Mutating a minibinder against a sensory transduction regulator

The starting design is a 68-residue minibinder whose three helices lie against a sensory transduction regulator from Rhodospirillales.

Target sequence: MSQALETVAKLVHEVERGLPIAPGTLRMDDDGGVTVNRESVSSRHHFFLDGLMFHVSLMPRQDHTVFQIWAEVGYLPYSIESPQKRARLMTVLRATNGLDRAKFIVDEKQKILVLGQVEVEGAMTLADLMYETVQFLQEARPYLRALGECL

Starting design: SWKEEAKQALKLIVNLMGGESSEENEKKFDKIIEALEKGDHDEAVKILKELLERVISSSLKFSSEEEN

Predicted structure:
């Protein structure tokens, strides 16, 4: 982690202790009971990196938090369109099979996606959220660049 | 540079919490970075806390309306 990123992370860690809301915040229901807030899409965010829009979802559960991140990378051409370009892209995609955090897939419409999902016990802090995002990107970026050169 | 990296990290945090790009946020990022460069840690904490409290309030209000 860079010196700048560490400085910001420490600042965020200090600030977040005083923030009013964290994932998994308890809520009062209509009957006066207390339940854990489980909003499947309530914490949806995006940012741009390397010309791609990344989507992030933070979904609190009863005893853990699910972090998801994904982006649309591009389209894999059909063989009839460009057999050499398809072959080069597939070579890069196959090289991603051993990755730990990032998963590259091709959907039914030949769209290339990169996905990440992590489950963290309890409430996920803002510093944790930043950490998981950076770790995902650190793993995915070399392959995103390689794909970008082929697209 | 250190300034550019720190600013990108601050933008990432705001975006991850549901904030949007704005000139107000950009000005606050610059002020946070200036405070850090001067060693004024308390000022940096104050500005960031105010910024994130605003972002969280907007995100919570938006999320509550969707639950209906």
């Amino acid at each position: 982690m860079s010196q700048a990123l560490e400085t910001v992370a420490k600042l965020v860690h200090e600030v977040e202790r005083g923030l009013p809301i964290a994932p998994g915040t308890l809520r009062m229901d209509d009957d006066g009971g207390v339940t854990v807030n489980r909003e499947s899409v309530s914490s949806r965010h995006h940012f741009f990196l390397d010309g791609l829009m990344f989507h992030v979802s933070l979904m609190p559960r009863q005893d853990h938090t699910v972090f998801q991140i994904w982006a649309e990378v591009g389209y894999l051409p059909y063989s009839i369109e460009s057999p050499q370009k398809r072959a080069r892209l597939m070579t890069v995609l196959r090289a991603t099979n051993g990755l730990d955090r990032a998963k590259f897939i091709v959907d039914e419409k030949q769209k290339i996606l990169v996905l990440g999902q992590v489950e963290v016990e309890g409430a996920m802090t803002l510093a944790d959220l930043m950490y998981e995002t950076v770790q995902f990107l650190q793993e995915a970026r070399p392959y995103l660049r390689a794909l970008g050169e082929c697209l | 540079s250190w300034k550019e990296e720190a600013k990108q990290a601050l933008k990432l945090i705001v975006n991850l919490m549901g904030g949007e790009s704005s000139e107000e946020n950009e000005k606050k990022f610059d002020k946070i970075i200036e405070a850090l460069e001067k060693g004024d840690h308390d000022e940096a904490v104050k500005i960031l806390k105010e910024l994130l409290e605003r972002v969280i309030s907007s995100s919570l209000k938006f999320s509550s309306e969707e639950e209906n």

The binder's first helix touches the target's N-terminal helix and reaches a hydrophobic patch formed by strand residue Phe47 and helical residues Leu126, Leu129, Met130 and Thr133. Its second helix touches target Thr7, and its third covers target Leu11, Val12, Val15 and Leu19. All complexes here are models, and all outcomes are computed from them rather than measured. Each round mutates the best binder so far, called the parent sequence.

Round 1, M17S+L48V, underperforms in silico. In the parent, Met17 rests on target Leu126, and Leu48 on target Leu11, Val12 and Val15. Both replacements are smaller and may leave hydrophobic surface uncovered, but the variant has no reliable pose and their effects cannot be separated.

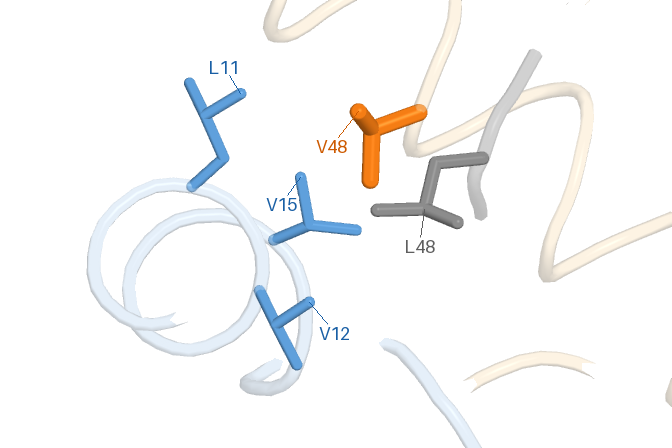
L48V near target Leu11, Val12 and Val15, with the old side chain gray, the new one orange and target residues blue. Only one of the repeated predictions is pictured each time, with dashes for its possible hydrogen bonds; the text counts only contacts that most of the models share.

Round 2 tries Q8L, which is superior by the score and is carried forward. Gln8 has no consistent target contact, whereas leucine grazes target Leu49 and Arg141, and binder Leu12 trades target Thr133 for Leu137. A nonpolar side chain may extend the edge of the hydrophobic interface.

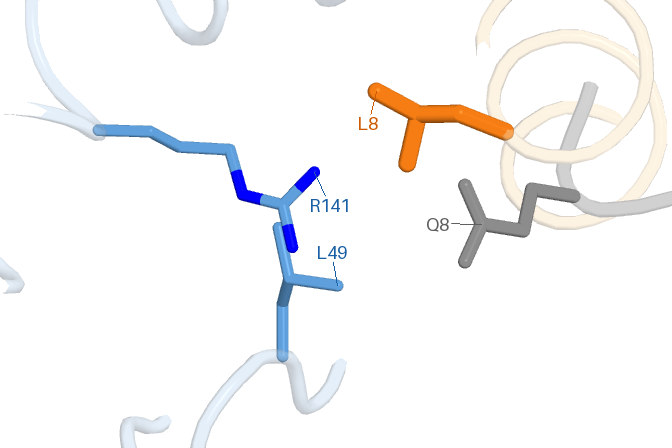
Q8L beside target Leu49 and Arg141.

In round 3, L16M scores about level with the parent sequence and is not kept. Methionine preserves the backbone hydrogen bond to target His45 and the packing on target Phe47, Leu129 and Thr133, while exchanging side-chain contact with Val56 for His45. Either large hydrophobic residue seems to fit.

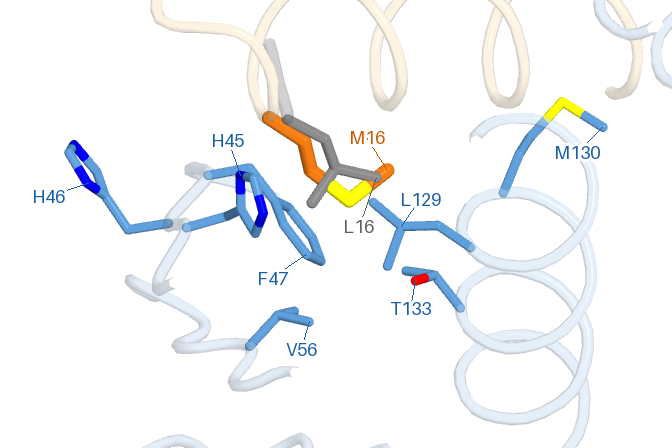
L16M among target His45, Phe47, Val56, Leu129 and Thr133.

Round 4 makes L12I, which outperforms the parent by a wide margin in silico and is retained. Leucine contacts target Phe47 and Leu137; isoleucine keeps these and adds Thr133 and Val134. The two are isomers, so the gain probably comes from shape, with branching nearer the backbone fitting the target helix more closely.

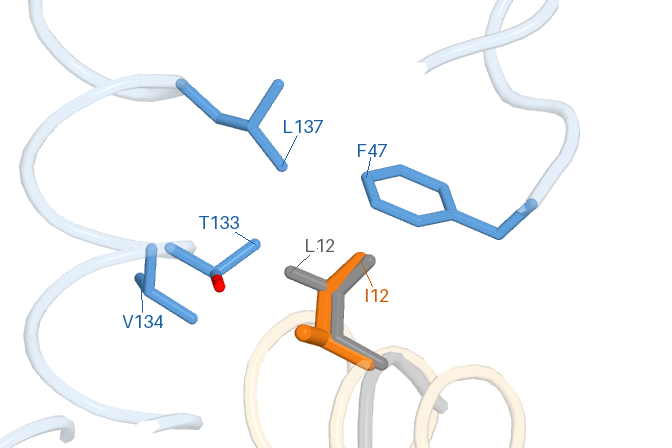
L12I with target Phe47, Thr133, Val134 and Leu137.

I56M, in round 5, is computed to be neutral and is set aside. Ile56 lies on target loop residues Leu19 and Pro20, and methionine also reaches Ile21. However, the pose shifts, and binder Leu16 loses its hydrogen bond to target His45 and its contact with Val56, perhaps cancelling any gain.

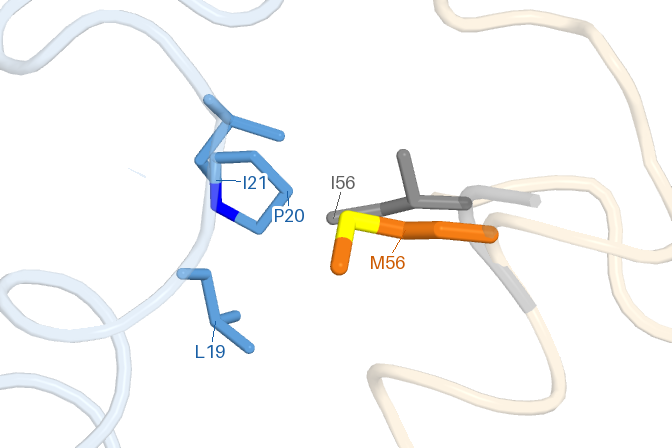
I56M along target Leu19, Pro20 and Ile21.

Round 6, A6F+I32R, is far inferior by the score. In the parent, Ala6 only brushes target Ala4 and Val8, and Ile32, in the second helix, brushes target Leu11. The variant cannot be placed with confidence. Crowding by the ring or a charge in nonpolar surroundings could be responsible.

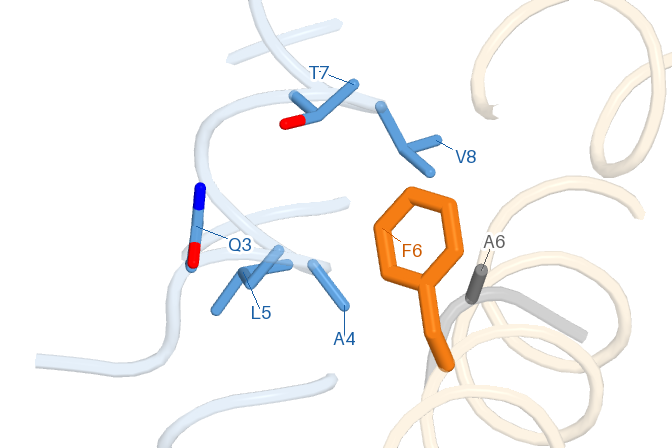
A6F laid onto the earlier design's pose, near target Ala4, Thr7 and Val8.

In round 7, K11E makes little difference in silico and is dropped. Lys11 makes glancing contact with target Leu49, and glutamate has no lasting contact. Tolerance of a charge reversal suggests that this first-helix position faces mostly solvent.

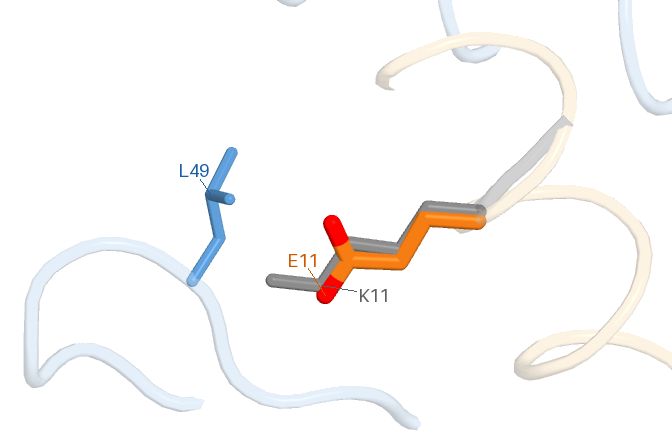
K11E near target Leu49.

Round 8 tests L16A, which is computed to be unfavorable. Of leucine's contacts with target Phe47, Val56, Leu129 and Thr133, alanine keeps only Leu129, and the backbone hydrogen bond to His45 disappears. Binder Ile12 also loses target Leu137, although binder Glu5 gains contacts, including a hydrogen bond to target Gln138. Since methionine is tolerated, position 16 appears to need hydrophobic bulk.

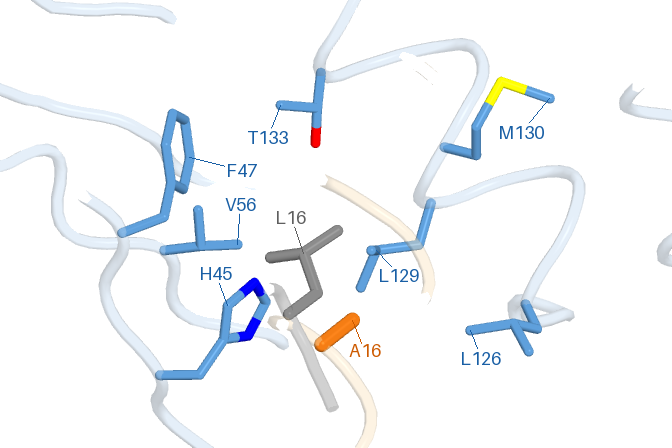
L16A with target His45, Phe47, Val56, Leu129 and Thr133.

A6L+M17L, in round 9, underperforms badly in silico. Leu6 presses on target Val8, which alanine only skims, while Leu17 meets target Leu126 as methionine does. Binder Leu8 gains packing on target Arg141, and binder Val45 loses target Glu14. These small changes do not explain the drop, though both poorly scoring variants at position 6 enlarge it.

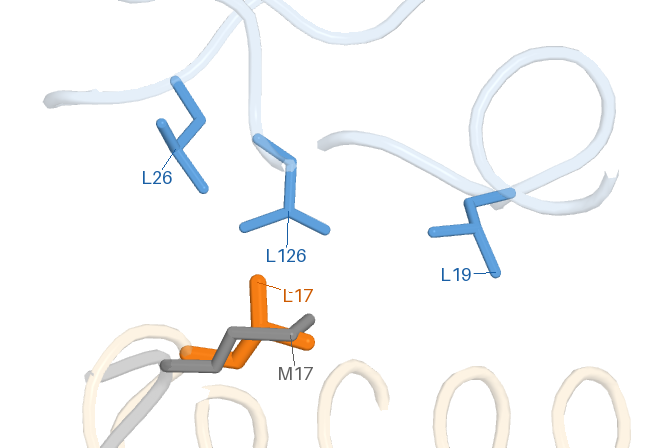
M17L near target Leu19, Leu26 and Leu126.

Round 10 combines I12H+I13V and is computed to be strongly unfavorable. Histidine stays on target Phe47 and hydrogen-bonds to Thr133, but gives up isoleucine's contacts with Val134 and Leu137. Val13 keeps the target partners of Ile13: Val12, Leu126 and Met130. A polar ring in a hydrophobic site is the likelier cause, though it is not tested alone.

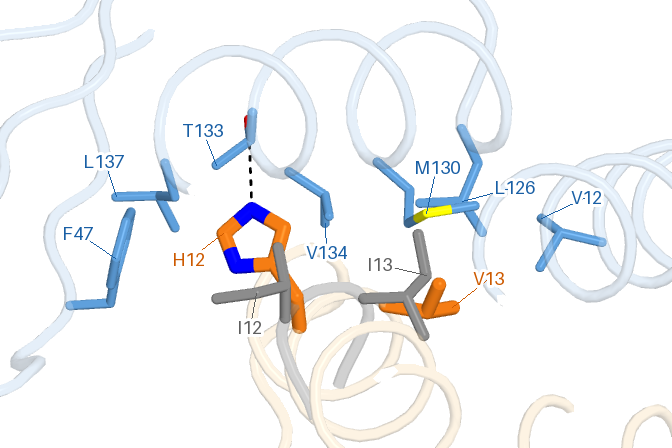
I12H+I13V with target Val12, Phe47, Leu126, Met130, Thr133, Val134 and Leu137.

In round 11, E53P is markedly inferior by the score. Glu53 lightly touches target Gly18, Leu19 and Pro20, while proline has no stable contact. The pose moves, and binder Leu52, Ile56 and Asn15 lose target Leu19, Pro20 and Phe47, respectively. Proline cannot donate a backbone hydrogen bond, so it probably distorts the third helix.

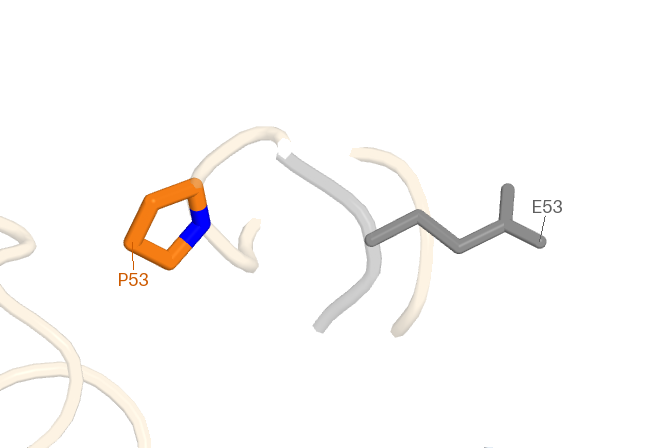
E53P with the old binder laid onto the new pose and no target residue close enough to draw.

Round 12, L60F, is on a par with the parent by the score and is not adopted. Late in the third helix, leucine touches target Ala22, and phenylalanine touches Pro23 instead; binder Val45 loses target Glu14. Swapping one peripheral loop contact for another apparently adds little.

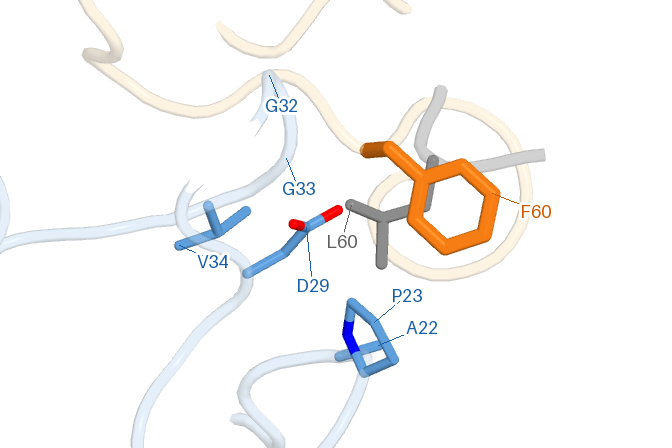
L60F near target Ala22 and Pro23.

Round 13 pairs I13S+M17L, which outperforms the parent in silico and replaces it. Serine only grazes target Val12, Leu126 and Met130, where isoleucine packs firmly, and Leu17 retains target Leu126. Binder Ala9 and Ile12 now reach target Met130, and binder Leu16 gains target Leu126 while losing Val56; binder Val45 loses target Glu14. A smaller residue at 13 may let the first helix settle closer, but neither mutation can be credited alone. M17L also appears in round 9, which casts further suspicion on A6L there.

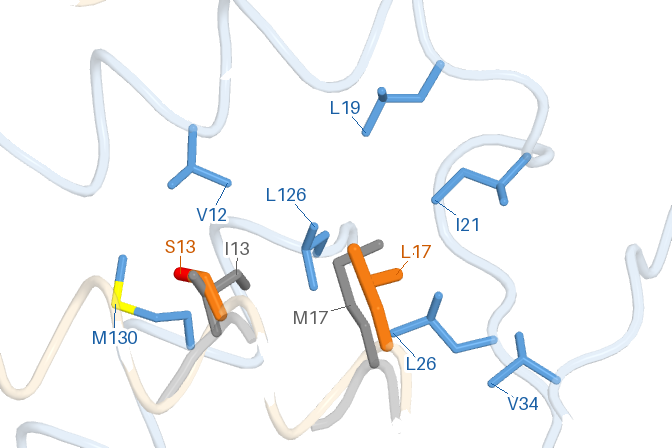
I13S+M17L with target Val12, Leu19, Leu126 and Met130.

K46R, in round 14, is computed to be about neutral, so the parent stands. Neither side chain holds a target contact from this third-helix position, and the positive charge is conserved.

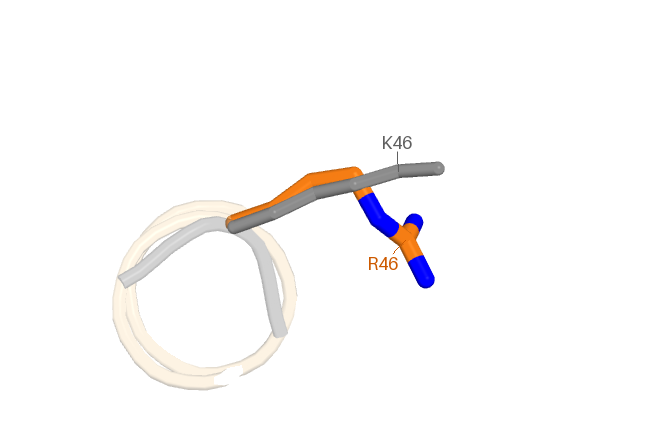
K46R, with no target residue near enough to draw.

Round 15 introduces L48H, which is inferior by the score. Histidine touches the same target residues as leucine, Leu11, Val12 and Val15, but binder Ala44 loses target Leu11. A flat, polar ring probably suits this aliphatic surface less well, even with the same neighbors.

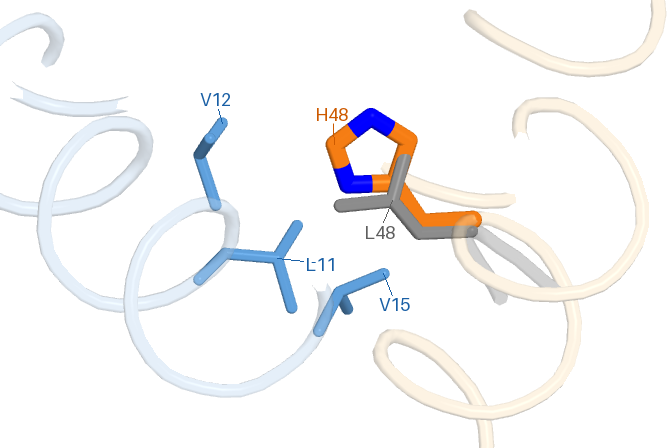
L48H against target Leu11, Val12 and Val15.

In round 16, K61E performs much like the parent in silico and is left out. Neither lysine nor glutamate engages the target from this point late in the third helix, which may be why the charge matters little.

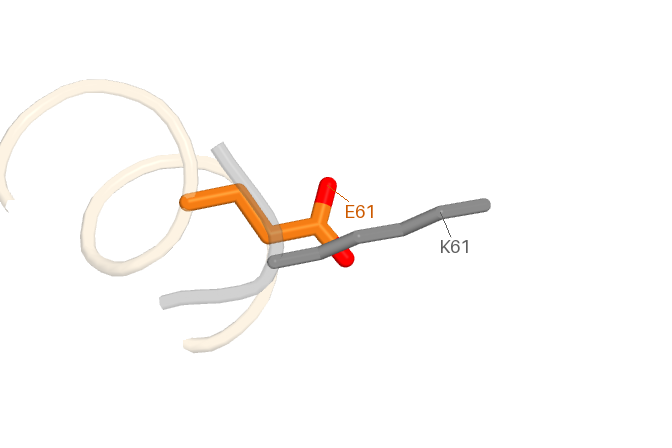
K61E, with no target residue in drawing range.

Round 17, K38R, leaves the score essentially unchanged and is not retained. This second-helix position has no persistent target contact with either basic residue.

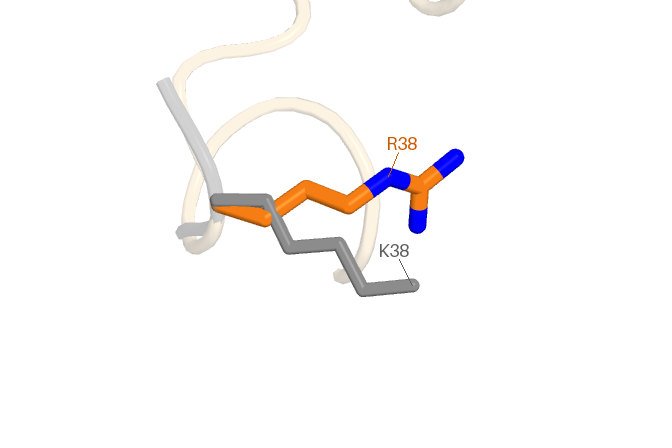
K38R, with no target residue close enough to show.

Round 18 makes W2E, computed to be highly unfavorable. Trp2, at the start of the first helix, lies on target Ala4, and with glutamate the model finds no dependable pose. The large ring may anchor this end of the interface or support the binder's fold in a way a charged side chain cannot.

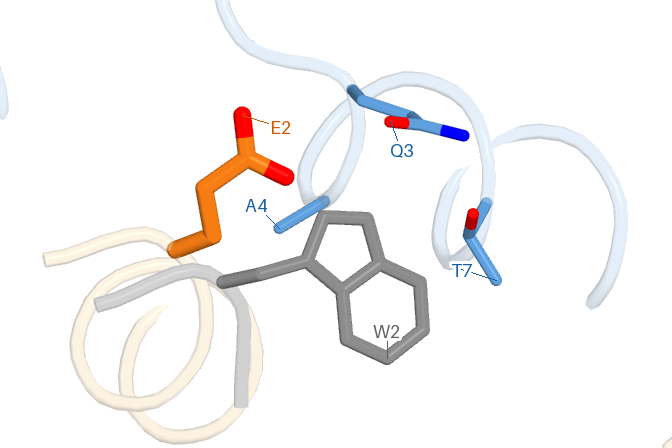
W2E near target Gln3, Ala4 and Thr7.

The best design is the one from round 13, carrying Q8L+L12I+I13S+M17L. It is far superior to the start by the score, and its interface is predicted with confidence.

Final design: SWKEEAKLALKISVNLLGGESSEENEKKFDKIIEALEKGDHDEAVKILKELLERVISSSLKFSSEEEN

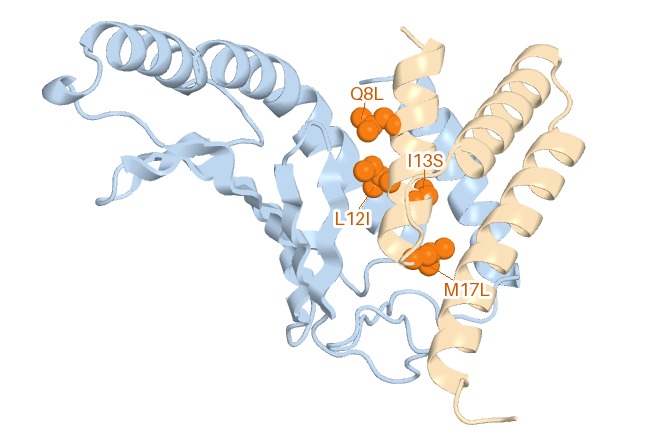
The final complex, with the target pale blue, the binder pale orange and side chains that differ from the start as orange spheres.

For this target, the predictions favor closely fitted hydrophobic side chains on the binder's first and third helices. Position 12 does best with isoleucine, against target Phe47, Met130, Thr133, Val134 and Leu137. Position 16 needs leucine or methionine near target Leu129, with its backbone hydrogen-bonded to target His45. Leucine at 8 extends this face toward target Leu49, and Ser13 with Leu17 is favored as a pair near target Leu126. Tryptophan is preferred at 2, and leucine at 48, over target Leu11, Val12 and Val15. Nonpolar residues at 52 and 56 cover target Leu19, and binder His41 keeps a hydrogen bond to target Glu14, though only position 56 among these is varied.

The predictions argue against shrinking position 16, replacing Trp2 with an acid, putting histidine at 48 or placing proline within the third helix. Histidine at 12 and bulk at 6 also look risky, on the evidence of paired mutations only. The substitutions tried at 11, 38, 46, 60 and 61 barely affect predicted binding.